# Antibody side-chain changes at an acidic site on a DUF4926 protein

A surface that mixes nonpolar side chains with carboxylates poses a chemical problem: a binder must cover the former without burying the latter unpaired. The site on this DUF4926 domain-containing protein from Verrucomicrobiota is such a surface, with largely hydrophobic strands bordered by acidic loops. The binder is an antibody Fv. All structures and binding changes described here are predictions of a computational model, not observations.

Target sequence: MIEDLACVRLKRSIAPYPIPVGTTGAVVMVYDADPPGYEVEFFDNEGQTIQDPQTRQFTFTLMEEDLEVIP

Starting Fv: VH: QVQLVESGPALVKPTQTLTLTCSFSGFSLSFPLLGISWIRQPPGKALEWLALILGNDVKAYSSSLKTRLTISKDTSKSQVVLTMTNMDPVDTATYYCARSLLLRYLRTLAMKLWGRGTLVTVSS VL: QPVLTQPPSASGTPGQRVTISCSGSSSNIRSNGVSWYQQVPGTAPKLLIYGNDKRASGVPDRFSGSKSATSASLAISGLQSEDEADYYCAALENIVTAILVFGGGTKLTVL

This is the structural model for those sequences.
Amino acid sequence: MIEDLACVRLKRSIAPYPIPVGTTGAVVMVYDADPPGYEVEFFDNEGQTIQDPQTRQFTFTLMEEDLEVIP
Amino acid sequence: QVQLVESGPALVKPTQTLTLTCSFSGFSLSFPLLGISWIRQPPGKALEWLALILGNDVKAYSSSLKTRLTISKDTSKSQVVLTMTNMDPVDTATYYCARSLLLRYLRTLAMKLWGRGTLVTVSS
Amino acid sequence: QPVLTQPPSASGTPGQRVTISCSGSSSNIRSNGVSWYQQVPGTAPKLLIYGNDKRASGVPDRFSGSKSATSASLAISGLQSEDEADYYCAALENIVTAILVFGGGTKLTVL
């Protein structure tokens, strides 16, 4: 289980999310679900939050298997 | 296990320069928006944030104390160093270092993990 | 005076709901996310809330945060004796410079 405010990296592409594999981010919410879901804020190469141009969302719902924790 | 430990405790005389080292383990500052803050608390008084250094080497300092503060990191030693010049008895406080994450969408600096603090006494 | 203003004290009885306010300005609280910290005397502060209303992991759901204009509020429902502590709000003054400021703190007494 990943804690909130953990630094993470995306392990695989998740359509339709516009987030490349290897992009770094931070967990900003853990959903109390089975299995748990995670809200993640991702950062581009300039350190700016990536916004989905279609949905206009700034955070992305992912599963533990989609994420690598950066220690 | 994630851990942060401040150097000290320290006794310094007025006008001397304080040097504090935060030694951390269980994480690295490889993530650009992850950093270390320093915070102090005089006995019986409020918390006061002092400085931040991020993994991308961006530095921030308290507006009121910036001319007295210098923050640096040594990634090979997993250490962050705070230097504060011209110490005065009013600077007597417990000093903490804290793992800090800058969240741009939430527009927040979040400090989830703290050291236990170190007492710095400024007295002649 | 601290940039962020909190009442110096608050009190309640077990089971009650109490709120702690944090007043700031357009440059800090209106524009930036508010965090709340709990400090039991003799210990380091503990993060409760970040980004106005996000609970840190391990924090009971009876703690909640909110923001309206230049003011923020921490609410504690179902007050318990272990909630007796000092509470601090914090916010960035400016996201670009990453300078953080704390409120003056509120001592909560459980009667």

The prefixes H: and L: mark the binder's heavy and light chains, and unprefixed residues belong to the target. Numbering is sequential along each chain. Each variant is made from and compared with the running best, initially the starting Fv.

## H:S28K and H:Y105K

Combining H:S28K with H:Y105K gives a poorer predicted binder, which is set aside. In the starting Fv, H:Ser28 of CDR-H1 shares a backbone hydrogen bond with Pro71. H:Tyr105 of CDR-H3 bonds through its backbone to Glu41 and Thr49 and rests against both, as well as Phe58 and Thr59. The variant cannot be placed reliably on the target, so its contacts are unknown, and neither lysine can be blamed alone.

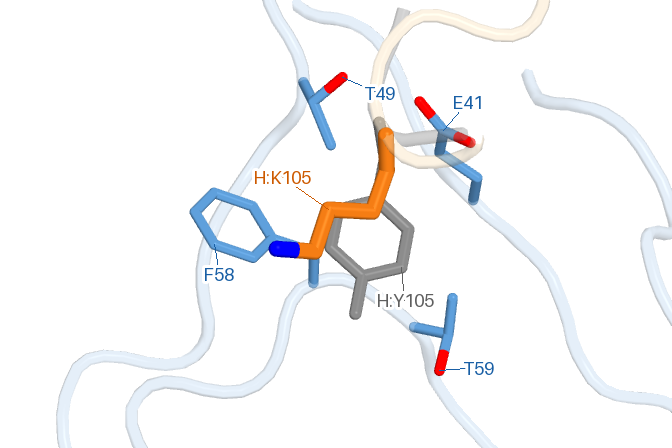
H:Y105K with Glu41, Thr49, Phe58 and Thr59, showing the old side chain in gray, the new one in orange and target residues in blue. The close-ups each come from a single predicted structure, whose polar contacts are dashed; the discussion ignores those that don't recur across predictions.

## H:S28P and H:R104Q

With H:S28P and H:R104Q, predicted affinity is essentially unchanged, and neither is kept. Proline loses the bond to Pro71. H:Gln104 preserves the arginine's backbone bond to Glu41, its bond to the Gly47 backbone and its packing against Gln48. It also bonds to the Thr49 backbone, while H:Tyr105 loses Thr49 and L:Lys54 loses Met29. A positive charge at H:104 thus appears dispensable.

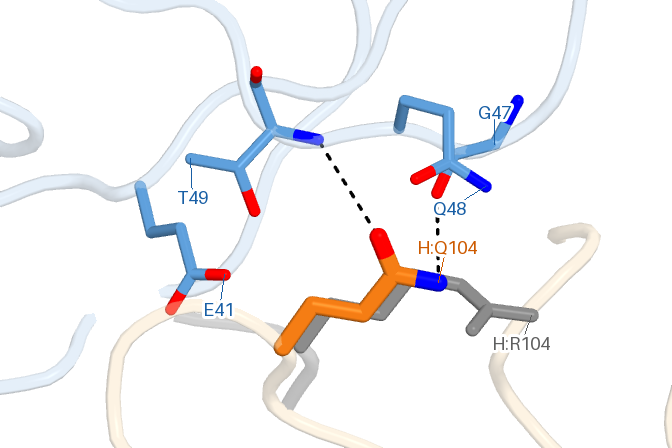
H:R104Q with Glu41, Gly47, Gln48 and Thr49.

## L:R55N

L:R55N makes little difference to predicted affinity and is not retained. Arginine and asparagine alike only graze Asp4 from this CDR-L2 position.

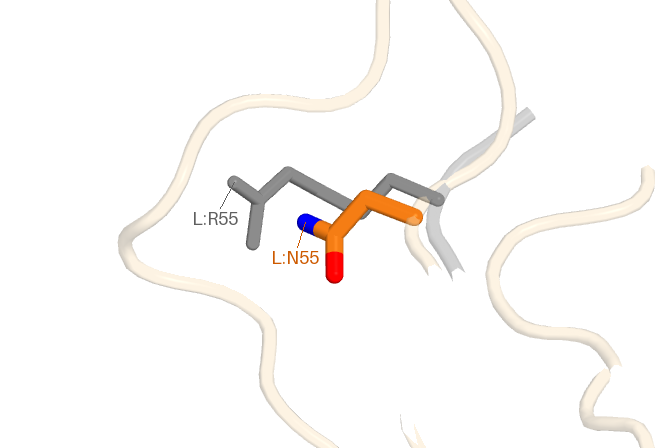
L:R55N, with no target residue close enough to draw.

## H:Y105A and L:Y50I

The variant carrying H:Y105A and L:Y50I is a comparable predicted binder, so the running best stands. H:Ala105 holds on to Glu41 and Phe58 but gives up Thr49 and Thr59. The framework residue L:Tyr50 hydrogen-bonds to Asp4 and the Val28 backbone and lies against Asp4 and Leu5, whereas isoleucine merely brushes Leu5 and Val28. Elsewhere, H:Arg99 gains a bond to the Leu5 backbone, and bonds to the Pro71 and Asp4 backbones disappear. The contacts do not explain why so many losses are tolerated.

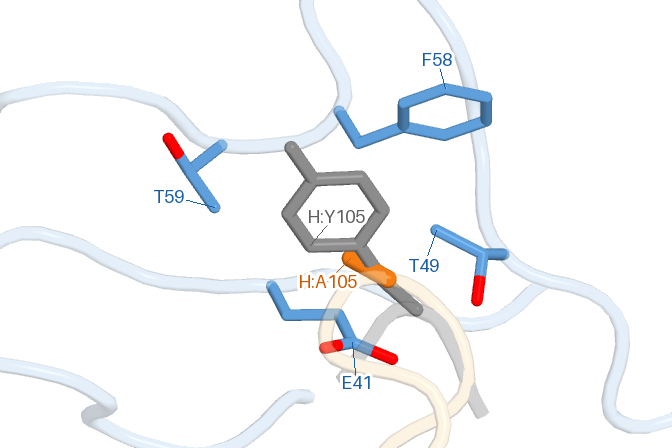
H:Y105A with Glu41, Thr49, Phe58 and Thr59.

## H:L103H

Predicted affinity decreases with H:L103H, and the leucine stays. This CDR-H3 residue sits against Val28 on a target strand. No dependable bound arrangement emerges for histidine, but its polar ring plausibly suits this nonpolar patch less well.

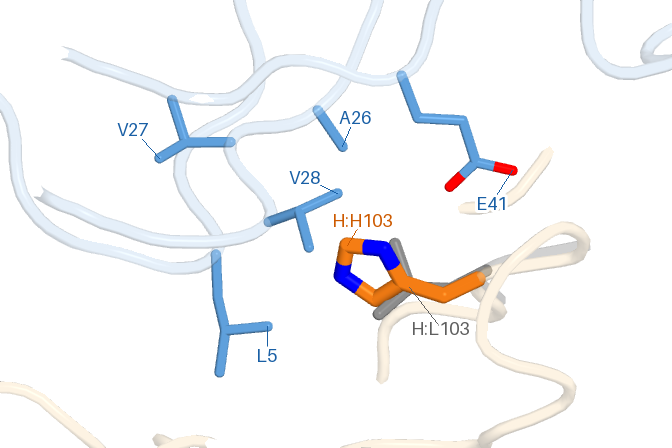
H:L103H with Leu5, Ala26, Val27, Val28 and Glu41.

## H:S28G

H:S28G leaves predicted affinity about level and is not adopted. Glycine maintains the backbone bond with Pro71, which needs no side chain, although L:Lys54 loses contact with Met29. The serine side chain seems to contribute little.

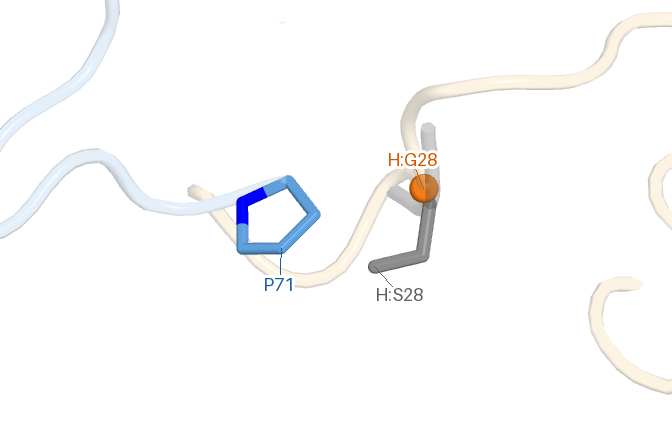
H:S28G with Pro71.

## H:R104K and H:Y105H

Together, H:R104K and H:Y105H yield a poorer predicted binder and are discarded. The original pair engages Glu41, Gly47, Gln48, Thr49, Phe58 and Thr59, but the variant's placement is too uncertain to assign contacts. Keeping a cation and an aromatic ring is apparently insufficient, though either change could be responsible.

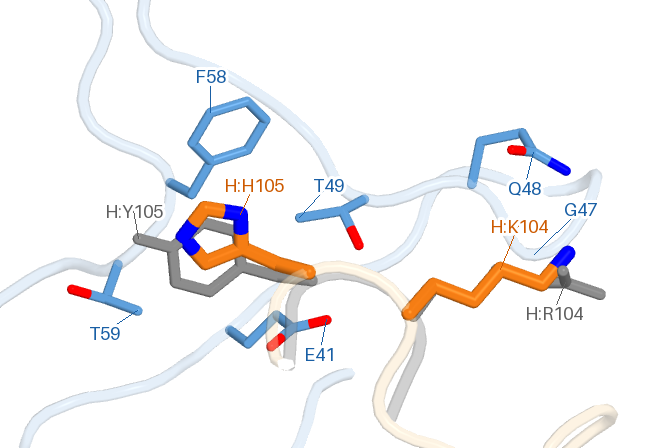
H:R104K and H:Y105H with Glu41, Gly47, Gln48, Thr49, Phe58 and Thr59.

## L:K54R and L:S57H

With L:K54R and L:S57H, predicted affinity increases greatly, and this CDR-L2 variant becomes the running best. L:Lys54 only leans on Met29. Arginine retains that contact and adds a salt bridge to Glu39 and a hydrogen bond to the Val28 backbone, as its broad guanidinium group can serve several acceptors at once.

L:His57 keeps the serine's backbone bond to Asp4, trades the side-chain bond for bonds to Glu3 and Asp32, and touches Met1 and Val30. Elsewhere, H:Arg99 gains a bond to the Leu5 backbone and H:Lys112 loses one to the Asp4 backbone. This variant alone cannot divide the credit between the changes.

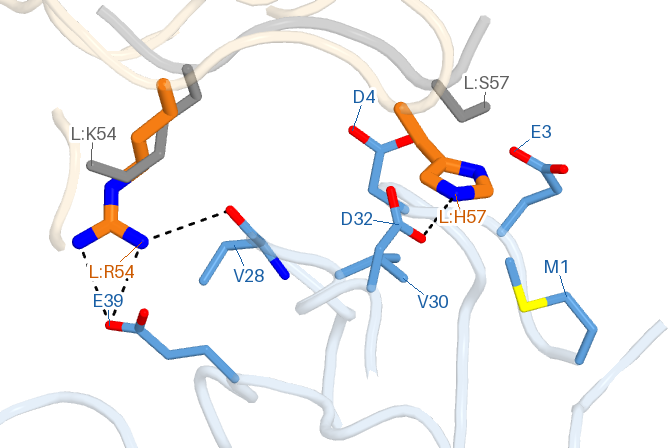
L:K54R and L:S57H with Met1, Glu3, Asp4, Val28, Val30, Asp32 and Glu39.

## L:N94D

L:N94D produces a similar predicted binder and is not kept here. Neither asparagine nor aspartate makes lasting contact with the target from this CDR-L3 position.

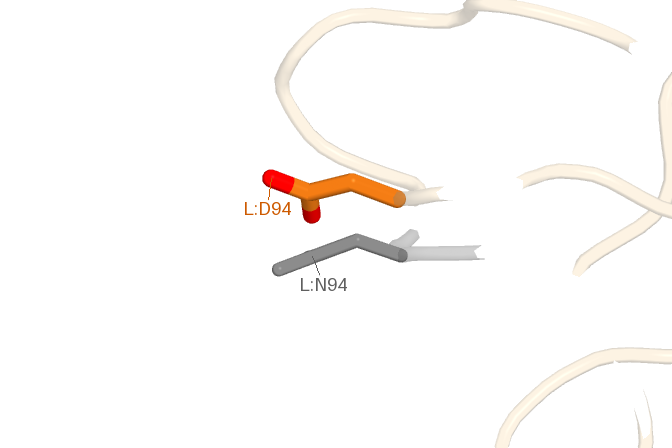
L:N94D, with no target residue near enough to draw.

## H:L33F

H:L33F gives a better predicted binder and is carried forward. Leucine contacts only Phe43, whereas phenylalanine also covers Thr24 and Gly25. A flat ring probably fits well over the strand where glycine leaves room. Its CDR-H1 neighbors adjust: H:Phe31 exchanges Gly25 and Phe43 for Ile70, and H:Pro32 settles against Glu46 and Gly47. The H:Arg99 bond to Leu5 is lost.

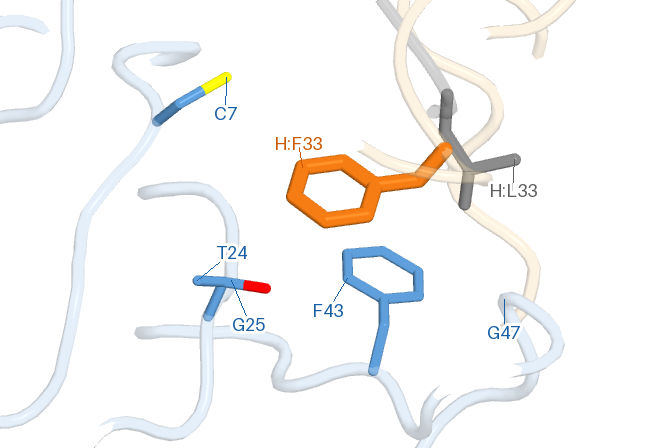
H:L33F with Cys7, Thr24, Gly25, Phe43 and Gly47.

## H:Y105R and L:R55K

When H:Y105R accompanies L:R55K, predicted affinity decreases sharply, and both are dropped. H:Arg105 preserves the tyrosine's contacts except that with Thr59, and L:Lys55, like its predecessor, scarcely reaches Asp4. These differences do not explain so large a decline, since the H:Ala105 variant also loses Thr59 without penalty. A basic side chain may be unwelcome at H:105, consistent with the earlier lysine variant, but no variant isolates this effect.

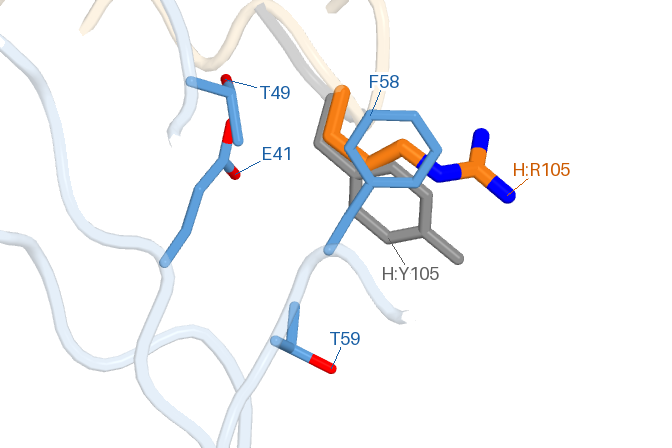
H:Y105R with Glu41, Thr49, Phe58 and Thr59.

## L:R54K

The reversion L:R54K makes a far poorer predicted binder, so arginine remains. Lysine loses the Glu39 salt bridge and the Val28 backbone bond, and only skims Val28 and Met29. Some CDR-H1 contacts also shift. Because L:His57 is still present, this comparison isolates the importance of L:Arg54. Both side chains are cationic, so arginine's reach and bonding geometry probably make the difference.

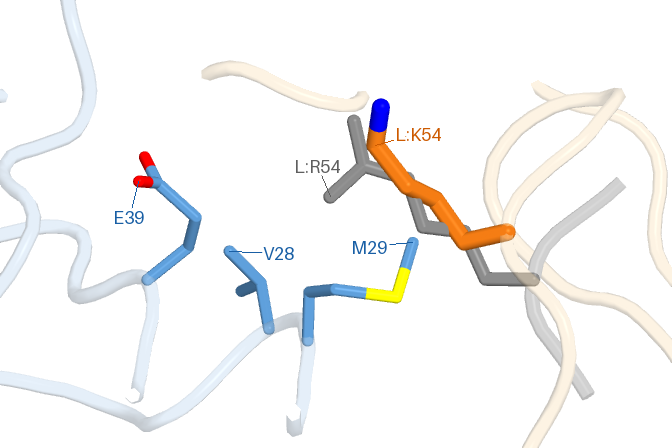
L:R54K with Val28, Met29 and Glu39.

## L:N94D in the H:Phe33 background

Applied to the running best that now contains H:Phe33, L:N94D increases predicted affinity and is retained. The position still has no stable target contact, so contacts explain neither the gain nor the contrast with the earlier result.

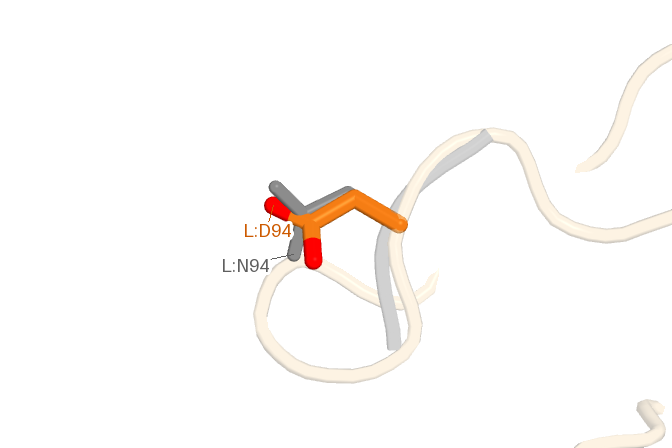
L:N94D, again with no target residue within drawing range.

## H:R107G and H:T108V

The pair H:R107G and H:T108V gives a better predicted binder, which becomes the running best. Neither position steadily touches the target before or after, but H:Leu103 moves from Val28 to Phe43. The changes may act indirectly by reshaping CDR-H3, and their separate contributions are unknown.

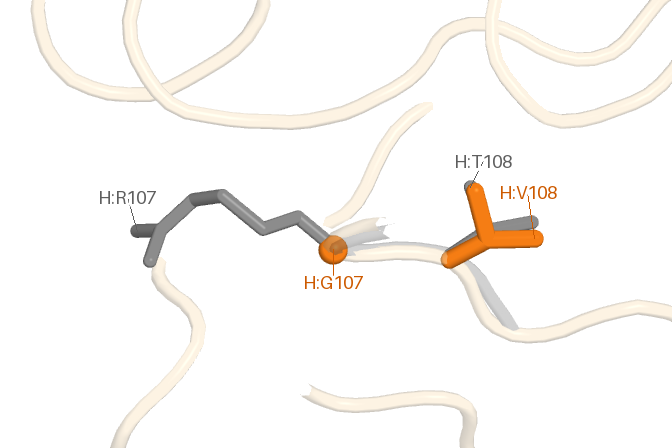
H:R107G and H:T108V, with no target residue close enough to draw.

## H:R104T

Predicted affinity decreases steeply with H:R104T, which is rejected. Threonine hydrogen-bonds to Thr49 but forfeits the arginine's contacts with Glu41, Gly47 and Gln48. CDR-H1 also shifts, losing Ile70, Glu46 and Gly47, while H:Ser28 bonds to Pro71 and H:Phe31 returns to Phe43. Since uncharged glutamine preserves the arginine's contacts, threonine's short, branched shape is a likelier cause than its lack of charge.

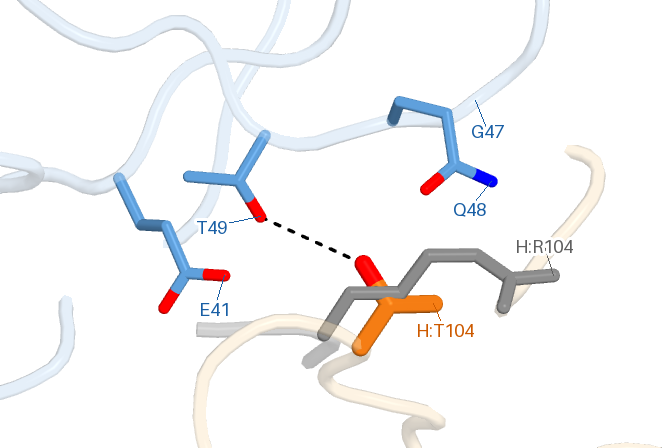
H:R104T with Glu41, Gly47, Gln48 and Thr49.

## Combined changes and site preferences

The overall best design carries H:L33F, H:R107G, H:T108V, L:K54R, L:S57H and L:N94D. It is a far better predicted binder than the starting Fv, and its interface is modelled with confidence.

Final Fv: VH: QVQLVESGPALVKPTQTLTLTCSFSGFSLSFPFLGISWIRQPPGKALEWLALILGNDVKAYSSSLKTRLTISKDTSKSQVVLTMTNMDPVDTATYYCARSLLLRYLGVLAMKLWGRGTLVTVSS VL: QPVLTQPPSASGTPGQRVTISCSGSSSNIRSNGVSWYQQVPGTAPKLLIYGNDRRAHGVPDRFSGSKSATSASLAISGLQSEDEADYYCAALEDIVTAILVFGGGTKLTVL

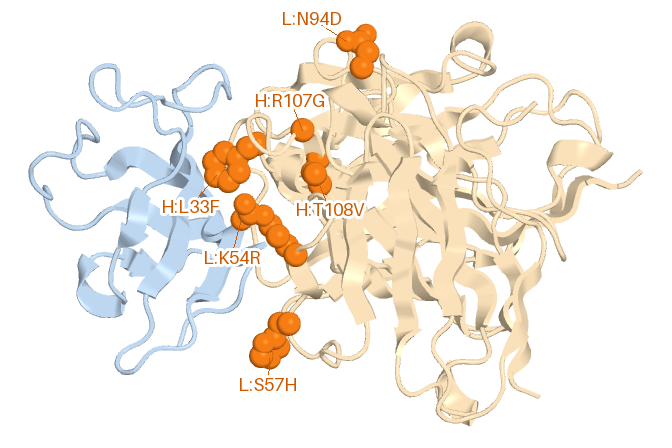
The whole final complex, with the target in pale blue, the binder in pale orange and side chains that differ from the start as orange spheres.

Over the target's strands, the predictions favor nonpolar side chains. Phenylalanine at H:33 covers Cys7, Thr24, Gly25 and Phe43 alongside H:Phe31, while H:Leu101, H:Leu103 and H:Leu106 meet Leu5, Phe43 and Val28, respectively.

At the polar margins, they favor arginine at L:54 to link Glu39 with the Val28 backbone, and a long hydrogen-bonding side chain at H:104, either arginine or apparently glutamine. H:Lys112, L:Tyr50 and L:His57 engage the Glu3–Asp4 loop, and H:Tyr105 spans Glu41, Thr49, Phe58 and Thr59, although one variant replaces both tyrosines at little cost. Away from direct contact, H:Gly107 with H:Val108 is favored, as is L:Asp94 once H:Phe33 is present.

The predictions argue against lysine at L:54, threonine at H:104 and histidine at H:103. On the weaker evidence of paired changes, they also disfavor lysine, arginine or histidine at H:105. Despite the site's acidity, positive charge alone appears insufficient: the predictions favor side chains shaped to reach particular acceptors around a well-covered hydrophobic center.